Student: A lone tyrosine stands out at this site, among the leucines, alanines and valines of a target helix. The target is a GNAT acetyltransferase domain-containing protein from Halanaerobium, possibly just one domain of it: MKYQGKGLATEAVTAVLNYLFFDLNKHRVTASVDPDNLKSINLLERLGMRKEAHFKKSVFINGKWKDDIIYAVLKEEWI

The starting binder is a nanobody, numbered sequentially rather than by an antibody scheme: QVQLVQSGGGLVQAGGSLRLSCAASVRLSSLLIMGWYRQAPGKQRELVADILNDAIILYADSGKGRFTISRDNAKNTVYLQMNRLKPEDTAVYYCHALYSGPDPTFAWGQGTQVTVSS

This is the structural model for those sequences.
């Protein structure tokens, strides 16, 4: 029972990263996230991804310019 | 078993735009990740973009490109808007999804040819 409550989002991102790194042999994956989405940011940081950029007002969504944060991870960091 | 049915694609001149569609057999709220991969002749399949819960978008490359992924939950459909297309974008584009379950599994669409002429 101690695995109940684990986020399905964590398992999903882990599955995709495993596929990209081990089946497709990619060397790097990036993630784009809204700075206001703290749950998503916390998930990316728990997975060990590194914040690499914060682009100010670089994305136009629903009539507003919004910021975009970029996280990344390398295959060598995922092993 | 999730089924993904793709539409869109075809032949377009360089500089043009296409919108690819992928309809899922289940509600999109049941899918953890949906997205697009592509494979050009003689090359390995590569991630174009994946979207998680409308919140996180994964890319194989850093930075934003000419392509935008979006979801329409009312239509159970994910879209890939492709702008300023280049001949290098010529490939078969595959919709994919990862859905909830005891063992998450990948589902793939049938593939859609996109050909960009110079």

How do they meet?

Tutor: That tyrosine, target Y19, lies against binder Y37, F106 and W108. Binder CDR1 covers target L8, A12 and V16, while CDR2 forms backbone hydrogen bonds with the target strand at T30 and S32. All structures and outcomes here are model predictions, so experiments might disagree.

Student: Is F to Y at position 106 better, worse or the same for binding?

Tutor: Worse, as predicted, so the start remains the incumbent. In CDR3, F106 packs against target A15, V16 and Y19. Tyrosine adds a hydroxyl that may be awkward to bury there, but the design has no reliable pose to check.

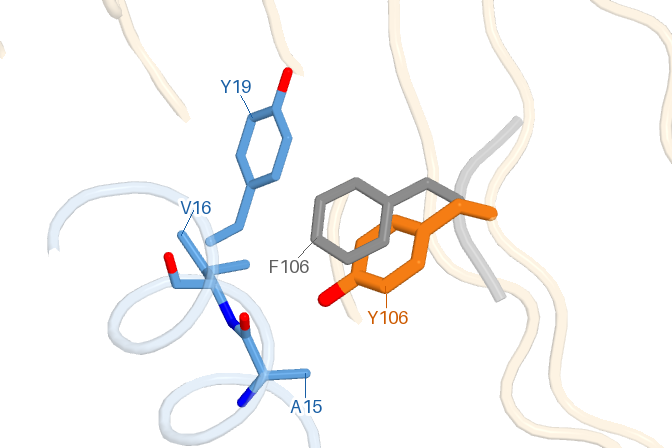
F to Y at position 106, overlaid on the earlier pose near target A15, V16 and Y19, with the old side chain gray, the new orange and target residues blue. Only one of the repeated predictions is pictured each time, with dashes for its possible hydrogen bonds; only those that persist from model to model count as bonds in the text.

Student: Is D to Y at position 50 an upgrade over the incumbent?

Tutor: No, it's a large predicted downgrade. D50 in CDR2 only grazes target V16, and with tyrosine the binder cannot be placed confidently. The ring may be too bulky for that space.

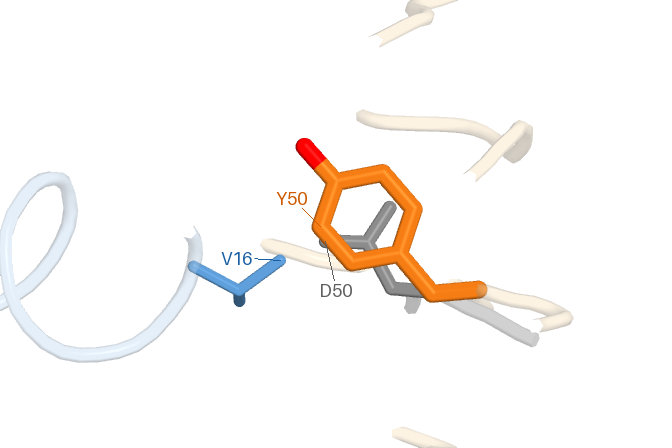
D to Y at position 50, with target V16.

Student: Would L to G at position 52 bind weaker or stronger?

Tutor: Weaker, the model suggests. L52 in CDR2 rests on target A9, and the glycine design finds no convincing pose. Removing the side chain probably uncovers nonpolar surface and loosens the loop.

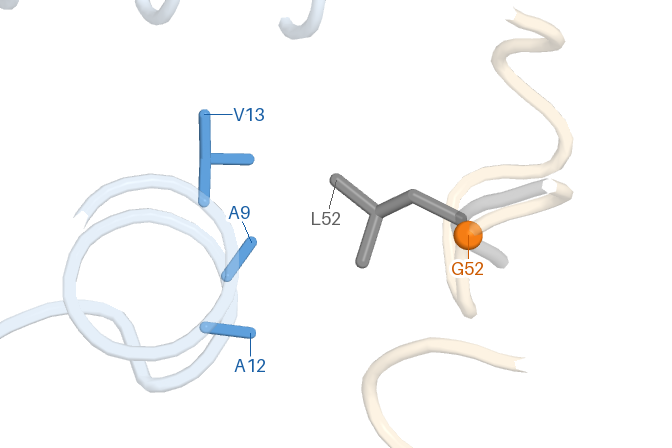
L to G at position 52, overlaid on the earlier pose near target A9, A12 and V13.

Student: Should I expect I to R at position 33, I to L at 56 and F to S at 106 together to leave binding intact?

Tutor: Expect a change, much for the worse. Binder I33 in CDR1 covers target A12 and V16, I56 in CDR2 covers S40 and L44, and F106 lies on the helix. No dependable pose emerges afterwards. Arginine's charge could suit its nonpolar surroundings badly, but no mutation can be blamed individually.

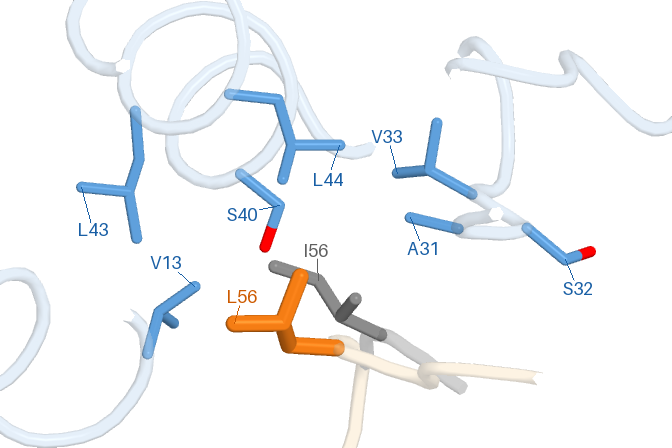
I to L at position 56, with target residues including V33, S40, L43 and L44.

Student: How does G to D at position 101 look?

Tutor: Very promising: predicted binding improves greatly, and this becomes the incumbent. Neither residue at this CDR3 position keeps steady contact with the target. Elsewhere, binder A60 and D61 settle against target K26, D61 hydrogen-bonds to the backbone of target H27, and F106 leaves V16. Aspartate might restrict the loop's shape, but local contacts don't explain the gain.

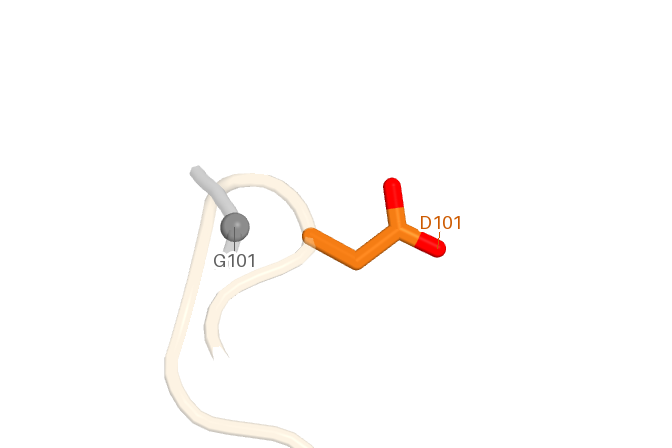
G to D at position 101, with no target residue near enough to draw.

Student: Is S to R at position 100 better, worse or the same?

Tutor: Better in the prediction, so it joins D101 in the incumbent. Serine in CDR3 only brushes target L8, whereas arginine packs against L8 and E11 and forms a salt bridge with E11. Its reach and positive charge plausibly account for the gain. Binder L98 also replaces P104 against target A15.

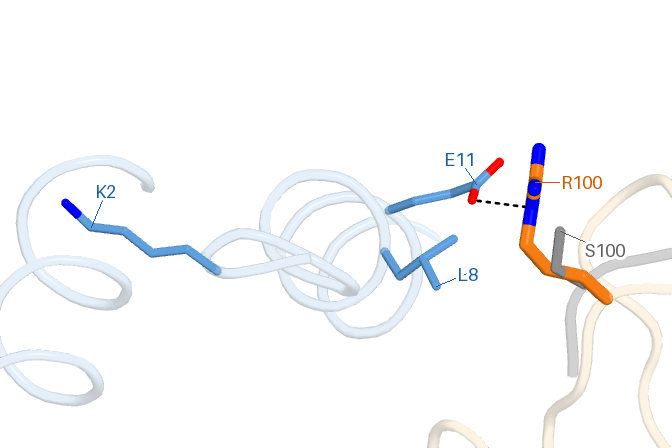
S to R at position 100, with target K2, L8 and E11.

Student: Is I to L at position 33 an upgrade?

Tutor: No, it's computed as a sideways move, and I33 stays. Both side chains cover target A12 and V16, so this patch seems to accept either branching pattern. Binder L52 and L58 gain packing on the helix, while R100 loses its packing on L8.

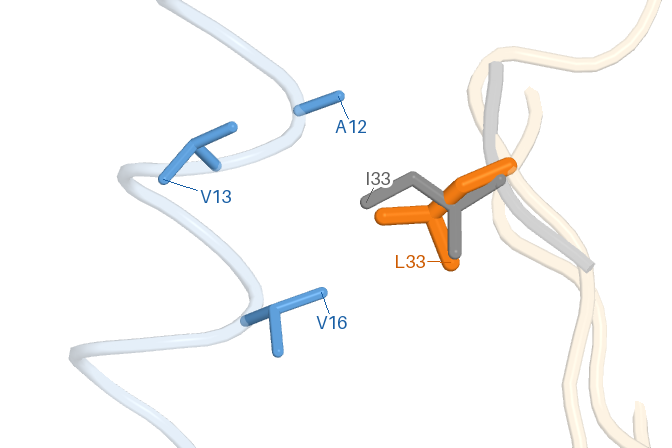
I to L at position 33, with target A12, V13 and V16.

Student: Would N to D at position 53 bind weaker or stronger?

Tutor: Weaker, going by the prediction. N53 in CDR2 skims target A9, while aspartate holds no steady contact. Other CDR2 residues gain packing, but binder A60 and D61 lose their hold around target K26 and H27. A negative charge may be unwelcome beside this nonpolar patch.

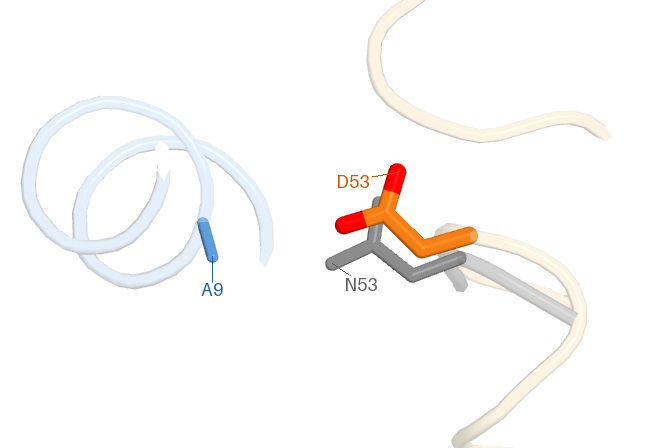
N to D at position 53, with target A9.

Student: Should I expect M to I at position 34 to leave binding intact, or change it?

Tutor: Change it, and the predicted loss is large. Neither side chain at this CDR1 position steadily touches the target. Binder L52 gains target V13, but R45 loses its backbone hydrogen bond to target K26, and D61 lets go of K26 and H27. Any effect is presumably indirect, perhaps through the nanobody's internal packing.

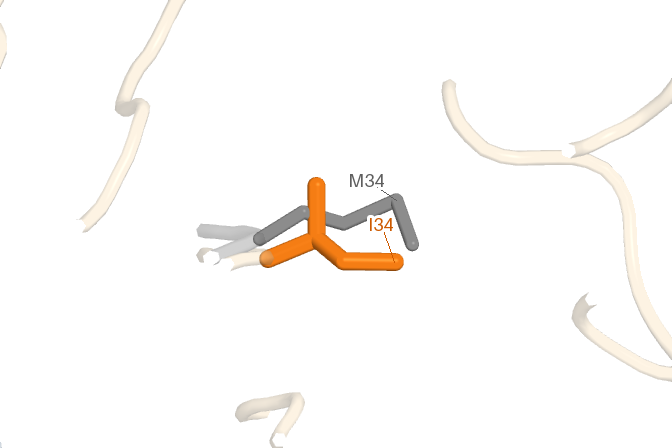
M to I at position 34, with no target residue close enough to show.

Student: How do L to I at position 52, N to D at 53 and T to P at 105 look together?

Tutor: Very poor; modelled binding deteriorates sharply. I52 packs on target A12 and V13, which leucine only grazes in the incumbent, and D53 packs on A9. Position 105 in CDR3 has no steady contact either way. Yet binder R45, A60 and D61 lose contacts with target K26. D53 is unfavorable alone, though it may not explain the whole drop.

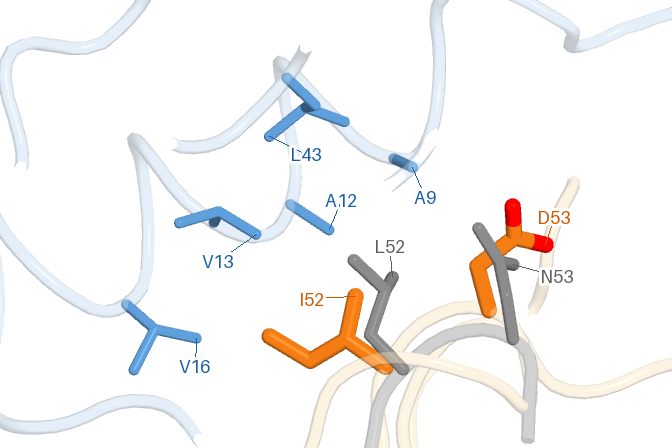
L to I at position 52 and N to D at 53, with target A9, A12, V13, V16 and L43.

Student: Is D to G at position 54 better, worse or the same?

Tutor: Far worse, the model says. This CDR2 position makes no lasting target contact before or after, yet binder R45, A60 and D61 again lose contacts with target K26. Glycine might make the turn too flexible, though the contacts leave the cause open.

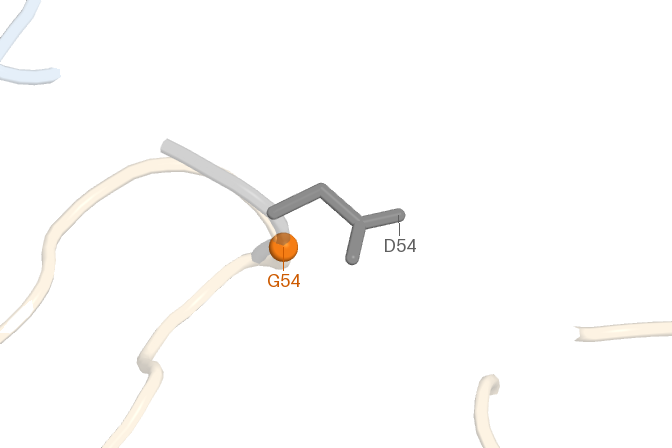
D to G at position 54, with no target residue within drawing range.

Student: Is combining L to I at position 52, N to D at 53 and D to G at 103 an upgrade?

Tutor: No, it's a steep predicted downgrade. I52 packs on target V13, D53 just brushes A9, and position 103 in CDR3 has no steady contact with either residue. Binder A60 and D61 slip from the K26 region, as they do with D53 alone, but the mutations' shares can't be separated.

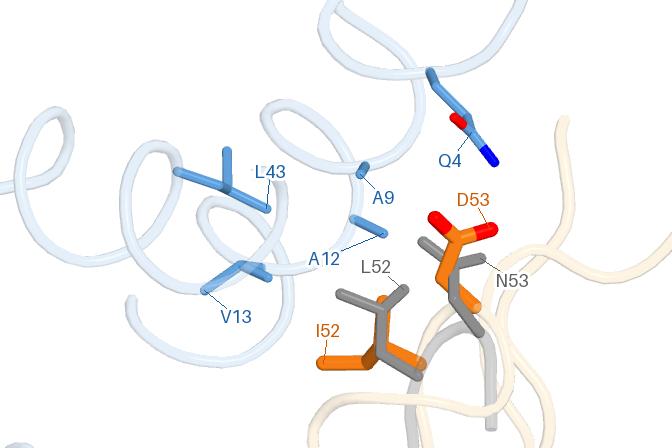
L to I at position 52 and N to D at 53, with target residues including A9, A12 and V13.

Student: Would M to I at position 34, L to I at 52 and F to G at 106 together bind weaker or stronger?

Tutor: Stronger, by the prediction, and all three enter the incumbent. I52 packs on target A12, V13 and V16, going beyond leucine's light touch. I34 still makes no steady contact, and G106 gives up phenylalanine's packing on Y19. Binder E46 gains packing on target L24 and a salt bridge with K26, and N53 settles on A9. Meanwhile, I33 loses V16, and Y37 loses L20 and L24.

The binder appears to sit differently, but no single mutation earns the credit. Since I34 alone is strongly unfavorable, context evidently matters, and the ring at 106 is dispensable in this combination.

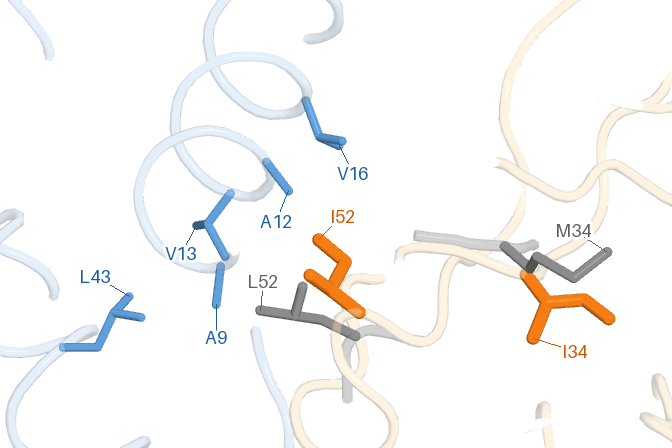
L to I at position 52 and M to I at 34, with target A9, A12, V13, V16 and L43.

Student: Should I expect I to L at position 57, L to I at 58 and R to K at 100 to leave binding intact?

Tutor: Yes, predicted binding is about the same, and the incumbent stays. In CDR2, L57 preserves both the packing and the backbone hydrogen bond with target S32. I58 keeps A31 but loses V16, while binder I56 gains V33. R100 only grazes target L8 by now, and lysine grazes L8 and Y3. Each swap conserves chemical character, which probably explains the tolerance.

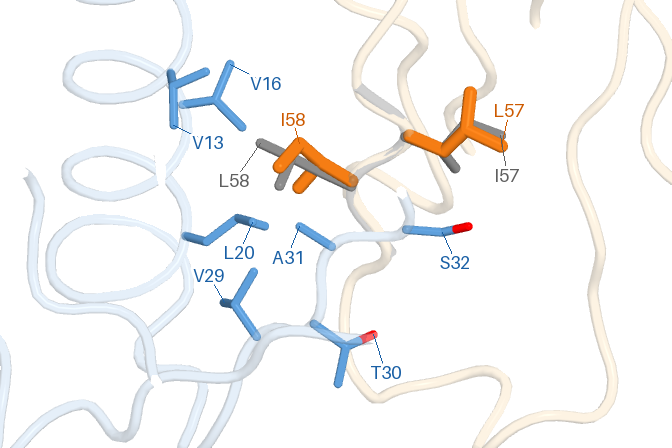
L to I at position 58 and I to L at 57, with target residues including V16, T30, A31 and S32.

Student: How does N to W at position 53 look?

Tutor: Poor; computed binding deteriorates. Asparagine packs on target A9, and tryptophan reaches L8 as well, so the contacts don't explain the loss. With aspartate also unfavorable, this position may prefer something small and neutral.

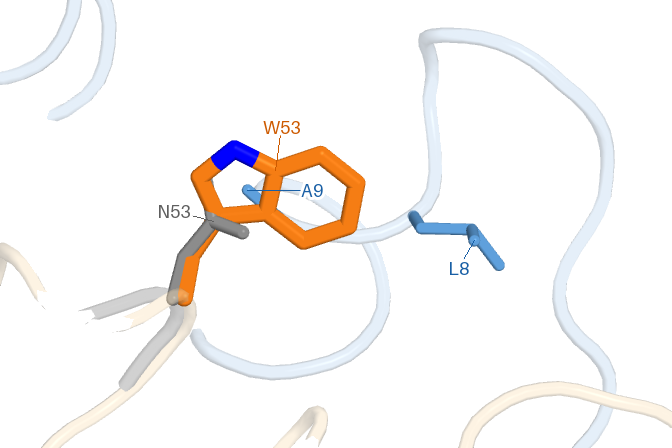
N to W at position 53, with target L8 and A9.

Student: Are I to S at position 56, R to D at 100 and D to G at 101 together better, worse or the same?

Tutor: Much worse in the prediction, with no trustworthy pose. Serine removes the bulk that I56 sets against target S40, L43 and L44. Position 100, lightly touching L8, turns negative near target E11. Glycine reverses the favorable mutation at 101, which has no steady contact. Any of these could contribute.

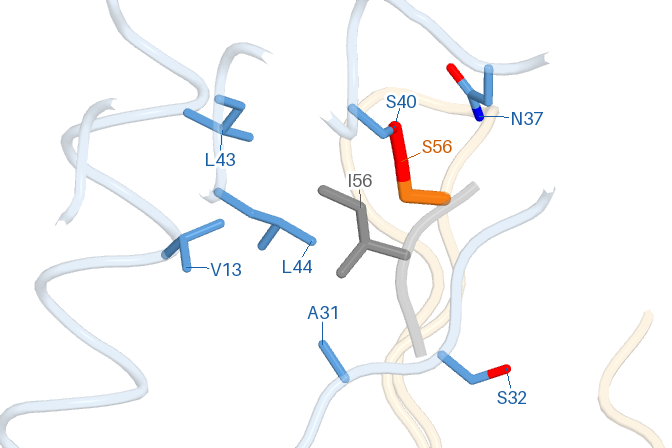
I to S at position 56, with target residues including S40, L43 and L44.

Student: Which design comes out best overall?

Tutor: The incumbent, carrying I34, I52, R100, D101 and G106. Its modelled interface is confident, and it is predicted to bind far better than the start: QVQLVQSGGGLVQAGGSLRLSCAASVRLSSLLIIGWYRQAPGKQRELVADIINDAIILYADSGKGRFTISRDNAKNTVYLQMNRLKPEDTAVYYCHALYRDPDPTGAWGQGTQVTVSS

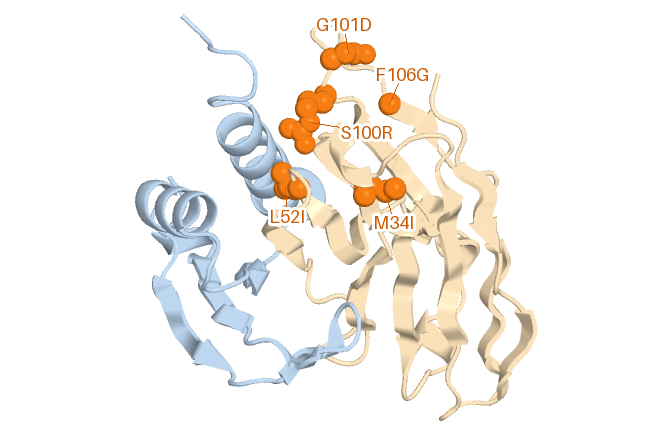
The final complex, with the target pale blue, the binder pale orange and side chains differing from the start as orange spheres.

Student: So what does this target want from a binder?

Tutor: The predictions favor aliphatic side chains at binder positions 32, 33, 52 and 58, covering the target helix from L8 to V16, and at 56, against S40, L43 and L44. The backbones of binder 57 and 59 pair with target S32 and T30. In the framework, Y37 and L47 cover target Y19, Q44 meets L24, and acidic E46 pairs with K26.

They also favor a small neutral residue at 53, a long positive one at 100, though its salt bridge doesn't persist, and aspartate over glycine at 54 and 101, despite the lack of steady contact. They disfavor tyrosine at 50 or 106, glycine at 52, and aspartate or tryptophan at 53. Isoleucine at 34 is unfavorable alone, and is supported only alongside I52 and G106.